# Substitutions in a minibinder against an HTH arsR-type domain

The target is a bacterial HTH arsR-type domain-containing protein.

Target sequence: MRNKKNETVTLKQGDKDIQLDYADLRKAVLVLRAVNHKLRQRIIDLLEDSDTMTVTDIYIKLRLEQSVASQHLAILRRAGVVITERQGKFIYYSLDRNRLGQISQLVEDLAG

Starting binder sequence: HLTKEEALKIYQAILNGLSEFEDIIDATKDEETKEEYIKEYDKYVEIIFDELVELLKIILKNN

Computed backbone of the complex, before any changes:
Amino acid sequence: MRNKKNETVTLKQGDKDIQLDYADLRKAVLVLRAVNHKLRQRIIDLLEDSDTMTVTDIYIKLRLEQSVASQHLAILRRAGVVITERQGKFIYYSLDRNRLGQISQLVEDLAG
Amino acid sequence: HLTKEEALKIYQAILNGLSEFEDIIDATKDEETKEEYIKEYDKYVEIIFDELVELLKIILKNN
């Protein structure tokens, strides 16, 4: 592929310049998509209030079908908004709070 | 030749369209049809992903 994907973008954050390569931009696209849905925002809100939850906890609390909750959690996980921890036969979801801080800054910068 | 403002509007319109497609998938009761819509959704996301990256480049640059 040509040099198109080797271009970088400089993001100003305070007094510092942050260089974003193509991989960084792809991650940003994933994150912005992940937060642009009402159900995913509700999942994020639940995980802010609770330290960890299984998919069962989430779909029961939000009154969703399991397949719906699983799909939205997969989108959040691919974007790095949630992380998983396996304990025995259960998978627990929680927020990646460092990633959320970075996301909040980007969203405010985009005036979205 | 897109401005930052134009790129942002297009970007947001695409994301809102994806969210609407997700709502259709969520509301689909027939499991076979739902799986077909999920496949079409995933294919569409793959097709437009690089376009979303290019729009984001414009949005993040001074222009």

All structures and binding outcomes described here are computational predictions rather than measurements.

## Trial 1

The substitution p.Ser19Asp in binder helix 1 is computed to be strongly unfavorable. Ser19 only grazes target Asn36 and His37, and the variant cannot be placed reliably on the target. Aspartate might be expected to suit the nearby target Arg40, so the contacts leave this result unexplained. The starting sequence remains the working design.

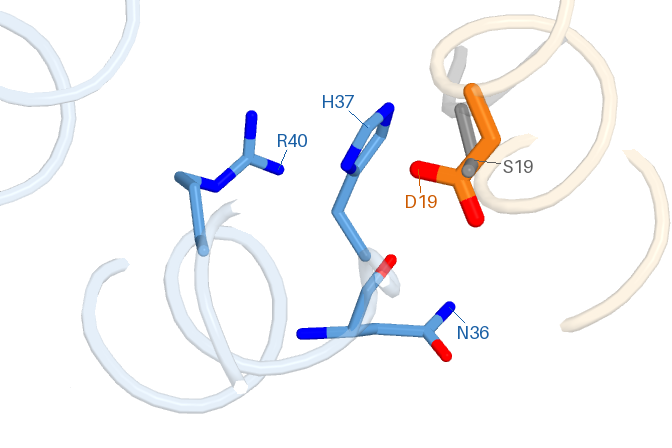
The p.Ser19Asp site, with the old side chain in gray, the new one in orange and target Asn36, His37 and Arg40 in blue. Dashes in these pictures mark polar contacts in a single prediction; the text counts only contacts that most of the models share.

## Trial 2

In helix 2, p.Phe49Met is computed to be favorable and enters the working design. Both side chains rest against target Arg26, Val29 and Leu30, but flexible methionine may fit this surface better than a rigid ring. Nearby, binder Glu46 gains a salt bridge to target Arg26, while binder Val53 loses contact with that arginine.

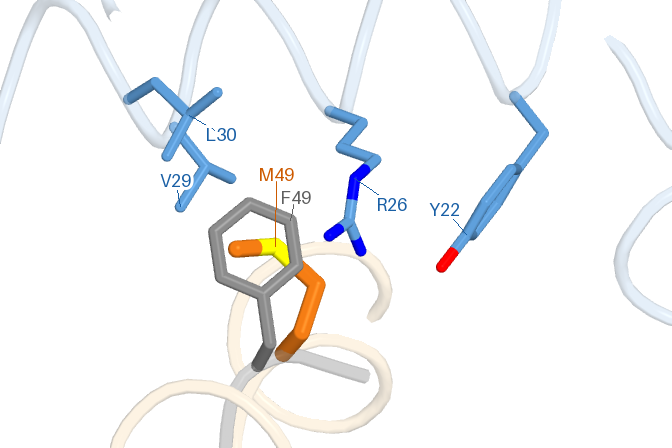
The p.Phe49Met site with target Tyr22, Arg26, Val29 and Leu30.

## Trial 3

Together, p.Asn16Tyr, p.Glu22Gln and p.Val45Trp are computed to be neutral and are not retained. Tyr16 loses the hydrogen bond to target Asn36, and Gln22 exchanges a salt bridge with target Arg40 for a hydrogen bond to target Gln71. Trp45 covers target Val29, Leu30 and Arg33, where valine made little contact. The added packing may offset the polar losses.

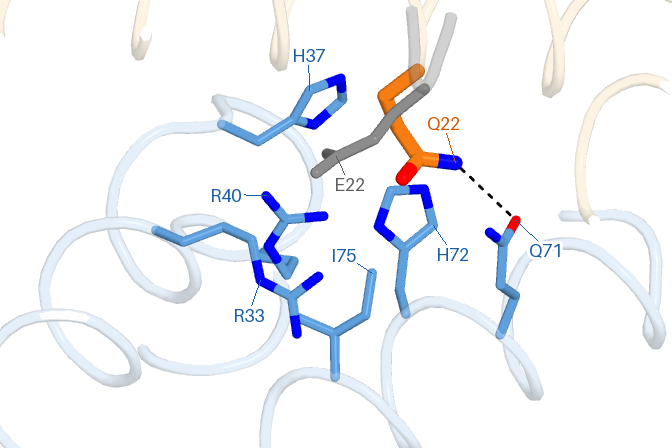
The p.Glu22Gln site with target His37, Arg40, Gln71 and His72.

## Trial 4

The combination of p.Tyr11Phe, p.Ser19Asp and p.Tyr41His is computed to be favorable, and all three are carried forward. Phe11 keeps its contact with target Leu32 and adds target Val29, while His41 preserves the hydrogen bond to target Arg33. Asp19 now engages the target through a hydrogen bond to Asn36, packing against His37 and a salt bridge to Arg40. Binder Glu22 also pairs with target Arg33.

The same aspartate fares badly in trial 1, so its effect appears to depend on the residues at binder positions 11, 41 or 49. No single substitution can take the credit.

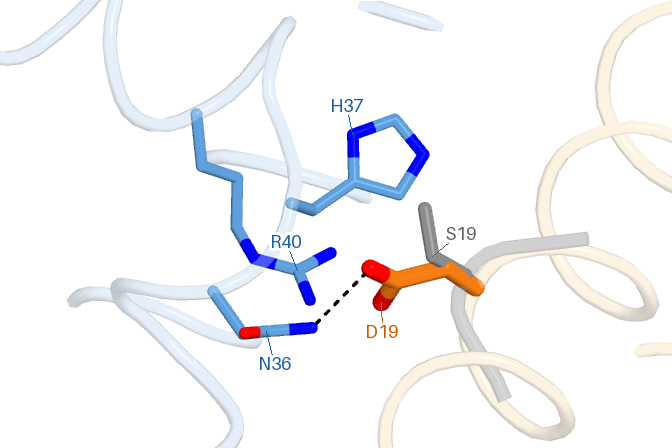
The p.Ser19Asp site with target Asn36, His37 and Arg40.

## Trial 5

Introducing p.Phe11Ala, p.Glu31Asp and p.Lys34Ile is computed to be unfavorable, and the working design stands. Ala11 no longer reaches target Val29 or Leu32, and Asp31 brings a negative charge close to target Glu65. Ile34 trades a hydrogen bond to target Ser67 for packing against target Glu65 and Val68. Lost hydrophobic contact and charge repulsion are both plausible causes.

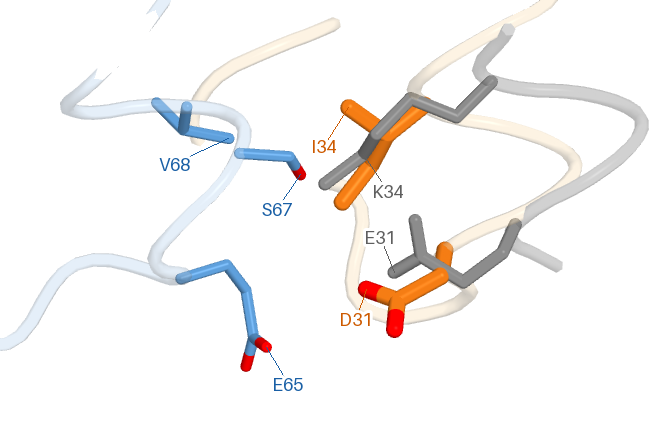
The p.Lys34Ile and p.Glu31Asp sites with target Glu65, Ser67 and Val68.

## Trial 6

In the binder's C-terminal loop, p.Asn62Tyr is computed to be neutral and is not kept. Asn62 merely brushes target Thr10 and Lys12, and tyrosine finds no lasting partner, consistent with a peripheral position.

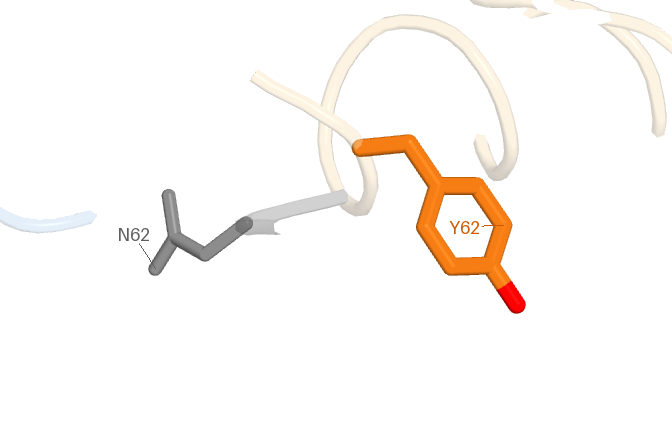
The p.Asn62Tyr site, with the old binder overlaid on the new pose and no target residue close enough to draw.

## Trial 7

The helix 2 substitution p.Lys57Gln is computed to make little difference, so lysine stays. Glutamine retains both the hydrogen bond to the backbone of target Lys4 and the packing against target Val9 and Leu25. A positive charge appears unnecessary here.

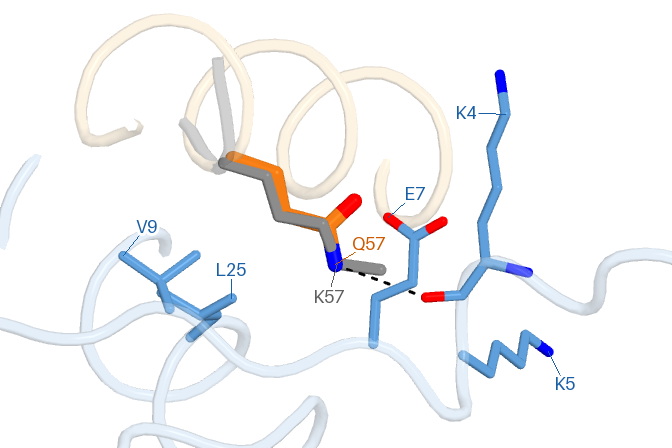
The p.Lys57Gln site with target Lys4, Glu7, Val9 and Leu25.

## Trial 8

In helix 1, p.Leu15Ser is computed to be highly unfavorable and is discarded. Leucine lies across target Leu32, Arg33 and Asn36, a surface that small, polar serine scarcely reaches. Binder Asn16 and Asp19 also lose their hydrogen bonds to target Asn36, suggesting that leucine helps hold its polar neighbors in position.

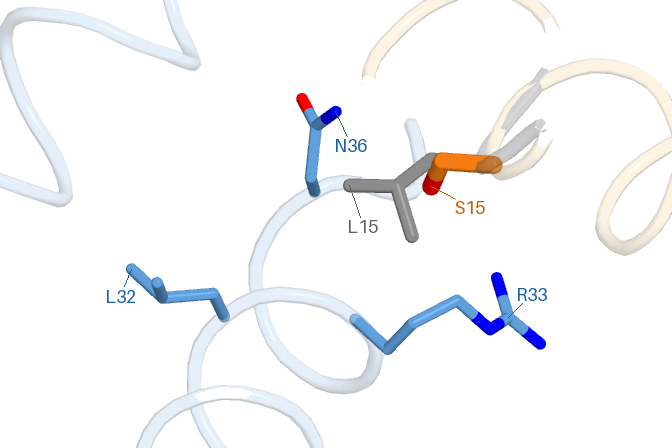
The p.Leu15Ser site with target Leu32, Arg33 and Asn36.

## Trial 9

Jointly, p.Asp19Asn, p.Glu22Asp and p.Lys57Ala are computed to be neutral, leaving the working design unchanged. Asn19 gives up the salt bridge to target Arg40 but hydrogen-bonds to the backbone of target Asn36. Asp22 still pairs with target Arg33 and Arg40, which may cushion that loss. Ala57 sheds most of lysine's contacts with no evident net cost.

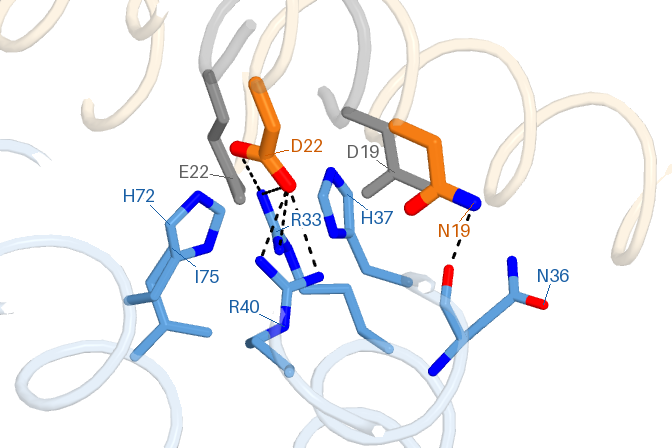
The p.Glu22Asp and p.Asp19Asn sites with target Arg33, Asn36, His37 and Arg40.

## Trial 10

The effect of p.Val53Met in helix 2 is computed to be negligible, and valine is retained. Methionine keeps the contacts with target Tyr22 and Leu25 and extends to target Arg26. However, binder Asp50 loses its polar links to target Lys5 and Tyr22, possibly cancelling the gain.

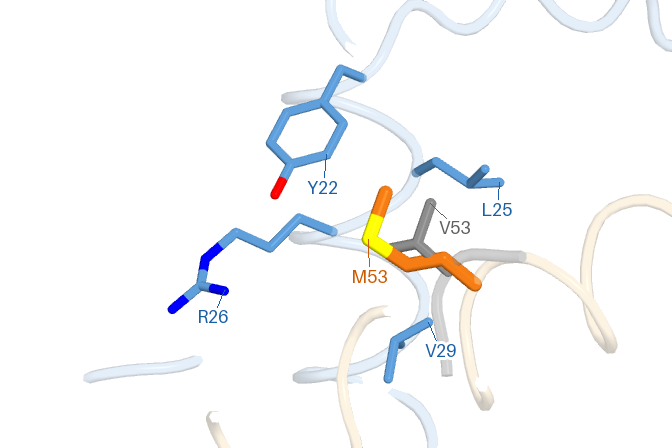
The p.Val53Met site with target Tyr22, Leu25, Arg26 and Val29.

## Trial 11

The substitution p.Met49Arg is computed to be strongly unfavorable and is rejected. No reliable binding arrangement emerges. Methionine sits against target Arg26, Val29 and Leu30, so arginine would probably bury a charge on a largely nonpolar patch beside another positive residue.

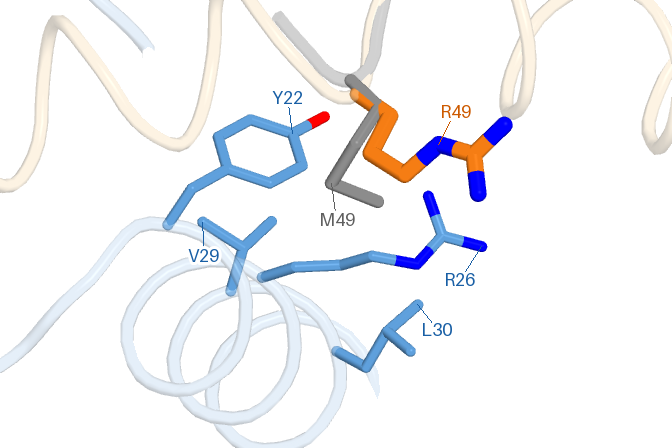
The p.Met49Arg variant overlaid on the earlier pose, with target Tyr22, Arg26, Val29 and Leu30.

## Trial 12

Back in helix 1, p.Leu15Gly is computed to be very unfavorable, and leucine stays. Without the side chain, only a faint contact with target Arg33 remains, and binder Gln12 and Asn16 lose their hydrogen bonds to target Asn36. As with serine, lost packing is a likely cause, and glycine may also destabilize the helix.

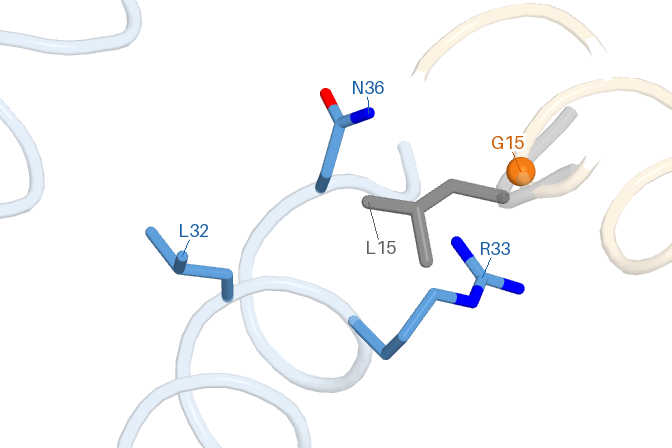
The p.Leu15Gly site with target Leu32, Arg33 and Asn36.

## Trial 13

The helix 2 pair p.Asp42Glu and p.Ile47Lys is computed to be favorable and joins the working design. Asp42 has no persistent target partner, whereas glutamate, longer by a methylene group, forms salt bridges with target Arg33 and Arg78. Position 47 engages the target neither before nor after. The extra reach of Glu42 is the likelier explanation, although neither substitution is tested alone.

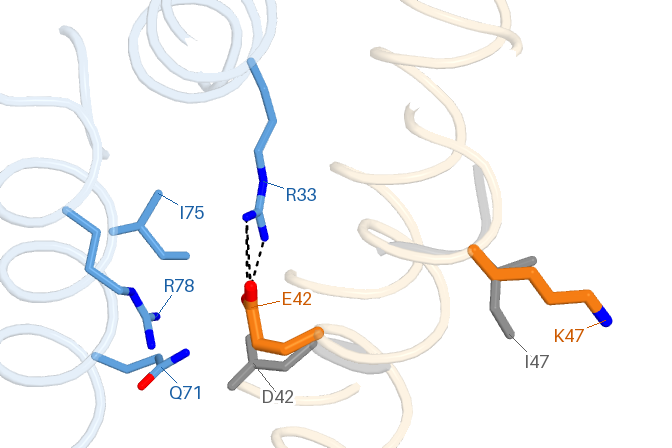
The p.Asp42Glu and p.Ile47Lys sites with target Arg33, Gln71, Ile75 and Arg78.

## Trial 14

Combining p.Phe11Leu with p.Lys57Met is computed to be neutral, and neither is adopted. Leu11 loses target Val29 and only skims target Leu32. Met57 stays against target Val9 and Leu25 but lacks lysine's polar links to target Lys4 and Glu7. New contacts elsewhere, from binder Glu46 to target Arg78 and from binder Leu56 to target Val29, may compensate.

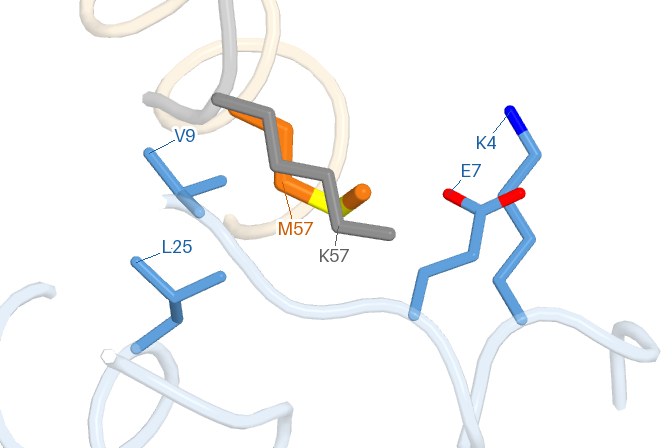
The p.Lys57Met site with target Lys4, Glu7, Val9 and Leu25.

## Trial 15

Applied together, p.Leu15Trp and p.Val45Thr are computed to be highly unfavorable and are dropped. Trp15 still meets target Leu32 and Arg33 but no longer Asn36, while Thr45 loses only a marginal contact with target Arg33. Binder Phe11 separates from target Val29 and Leu32, and binder Gln12 from target Asn36. The bulky indole may displace this part of helix 1, though a contribution from threonine cannot be excluded.

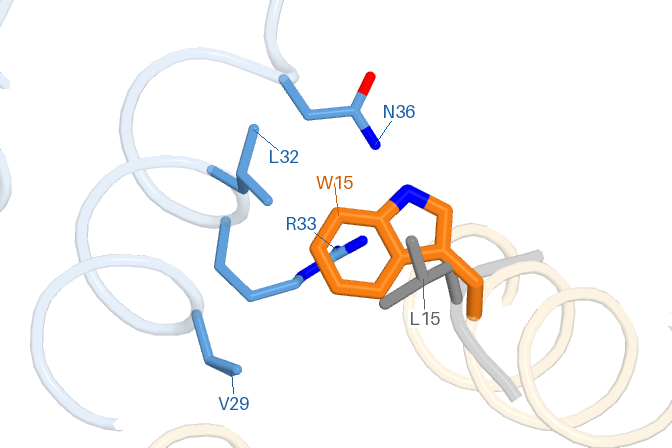
The p.Leu15Trp site, with the old binder overlaid on the new pose, beside target Val29, Leu32, Arg33 and Asn36.

## Trial 16

A variant carrying p.Asn16Asp and p.Lys57Ala is computed to be on par with the working design and does not replace it. Asp16 maintains the hydrogen bond to target Asn36. Ala57 forfeits the polar links to target Lys4 and Glu7 and most of lysine's packing, again suggesting that these contacts are dispensable.

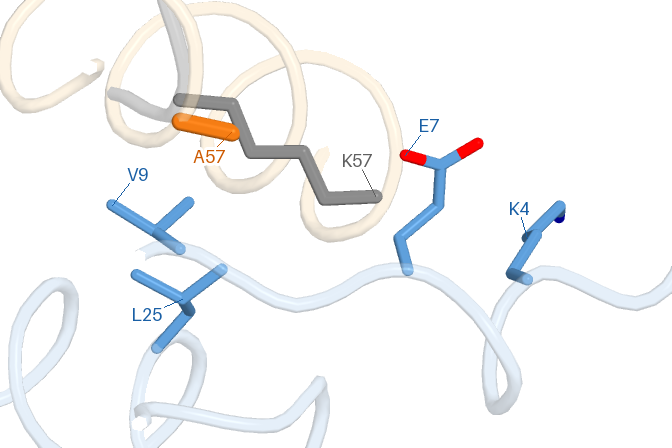
The p.Lys57Ala site with target Lys4, Glu7, Val9 and Leu25.

## Trial 17

The helix 1 set p.Asp19Ser, p.Glu22Met and p.Asp26Asn is computed to be strongly unfavorable and is not retained. The variant has no dependable placement on the target. In the working design, Asp19 pairs with target Arg40, Glu22 pairs with target Arg33 and Arg40, and Asp26 hydrogen-bonds to target His72. Removing these acids together probably destroys the charge complementarity with this basic surface, but their individual shares are unresolved.

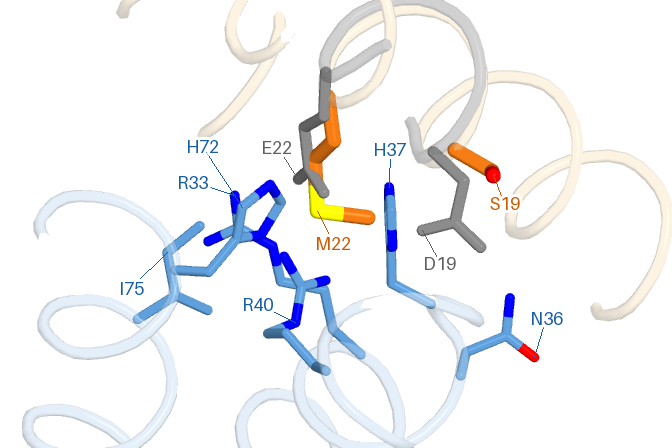
The p.Glu22Met and p.Asp19Ser sites overlaid on the earlier pose, with target Arg33, His37, Arg40 and His72.

## Final design and target preferences

The best design is that of trial 13, carrying p.Tyr11Phe, p.Ser19Asp, p.Tyr41His, p.Asp42Glu, p.Ile47Lys and p.Phe49Met. It is computed to be far more favorable than the start, and its interface is predicted with confidence.

Final binder sequence: HLTKEEALKIFQAILNGLDEFEDIIDATKDEETKEEYIKEHEKYVEKIMDELVELLKIILKNN

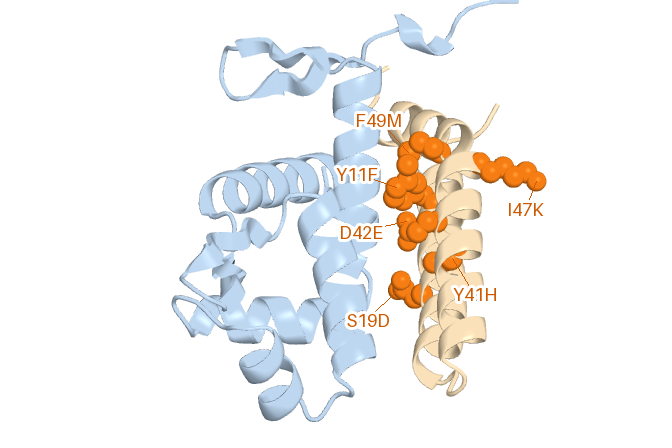
The final complex, with the target in pale blue, the binder in pale orange and side chains that differ from the start as orange spheres.

The predictions favor well-fitted nonpolar side chains against the target helix running from Tyr22 to Asn36. Leucine is the best residue tried at binder position 15, and methionine at position 49. Binder Phe11 and Val53 extend this packing and appear more tolerant of other sizeable hydrophobic residues.

They also favor acidic groups facing target Arg33, Arg40 and Arg78, supplied by binder positions 19, 22 and 42. Position 22 accepts either acid, position 42 appears to benefit from glutamate's length, and the value of Asp19 depends on the surrounding sequence. Binder positions 57 and 62 are permissive among the residues tried.

The predictions argue against very small residues at binder position 15, and probably very bulky ones too. They likewise disfavor arginine at position 49 and the joint removal of the acids at positions 19, 22 and 26.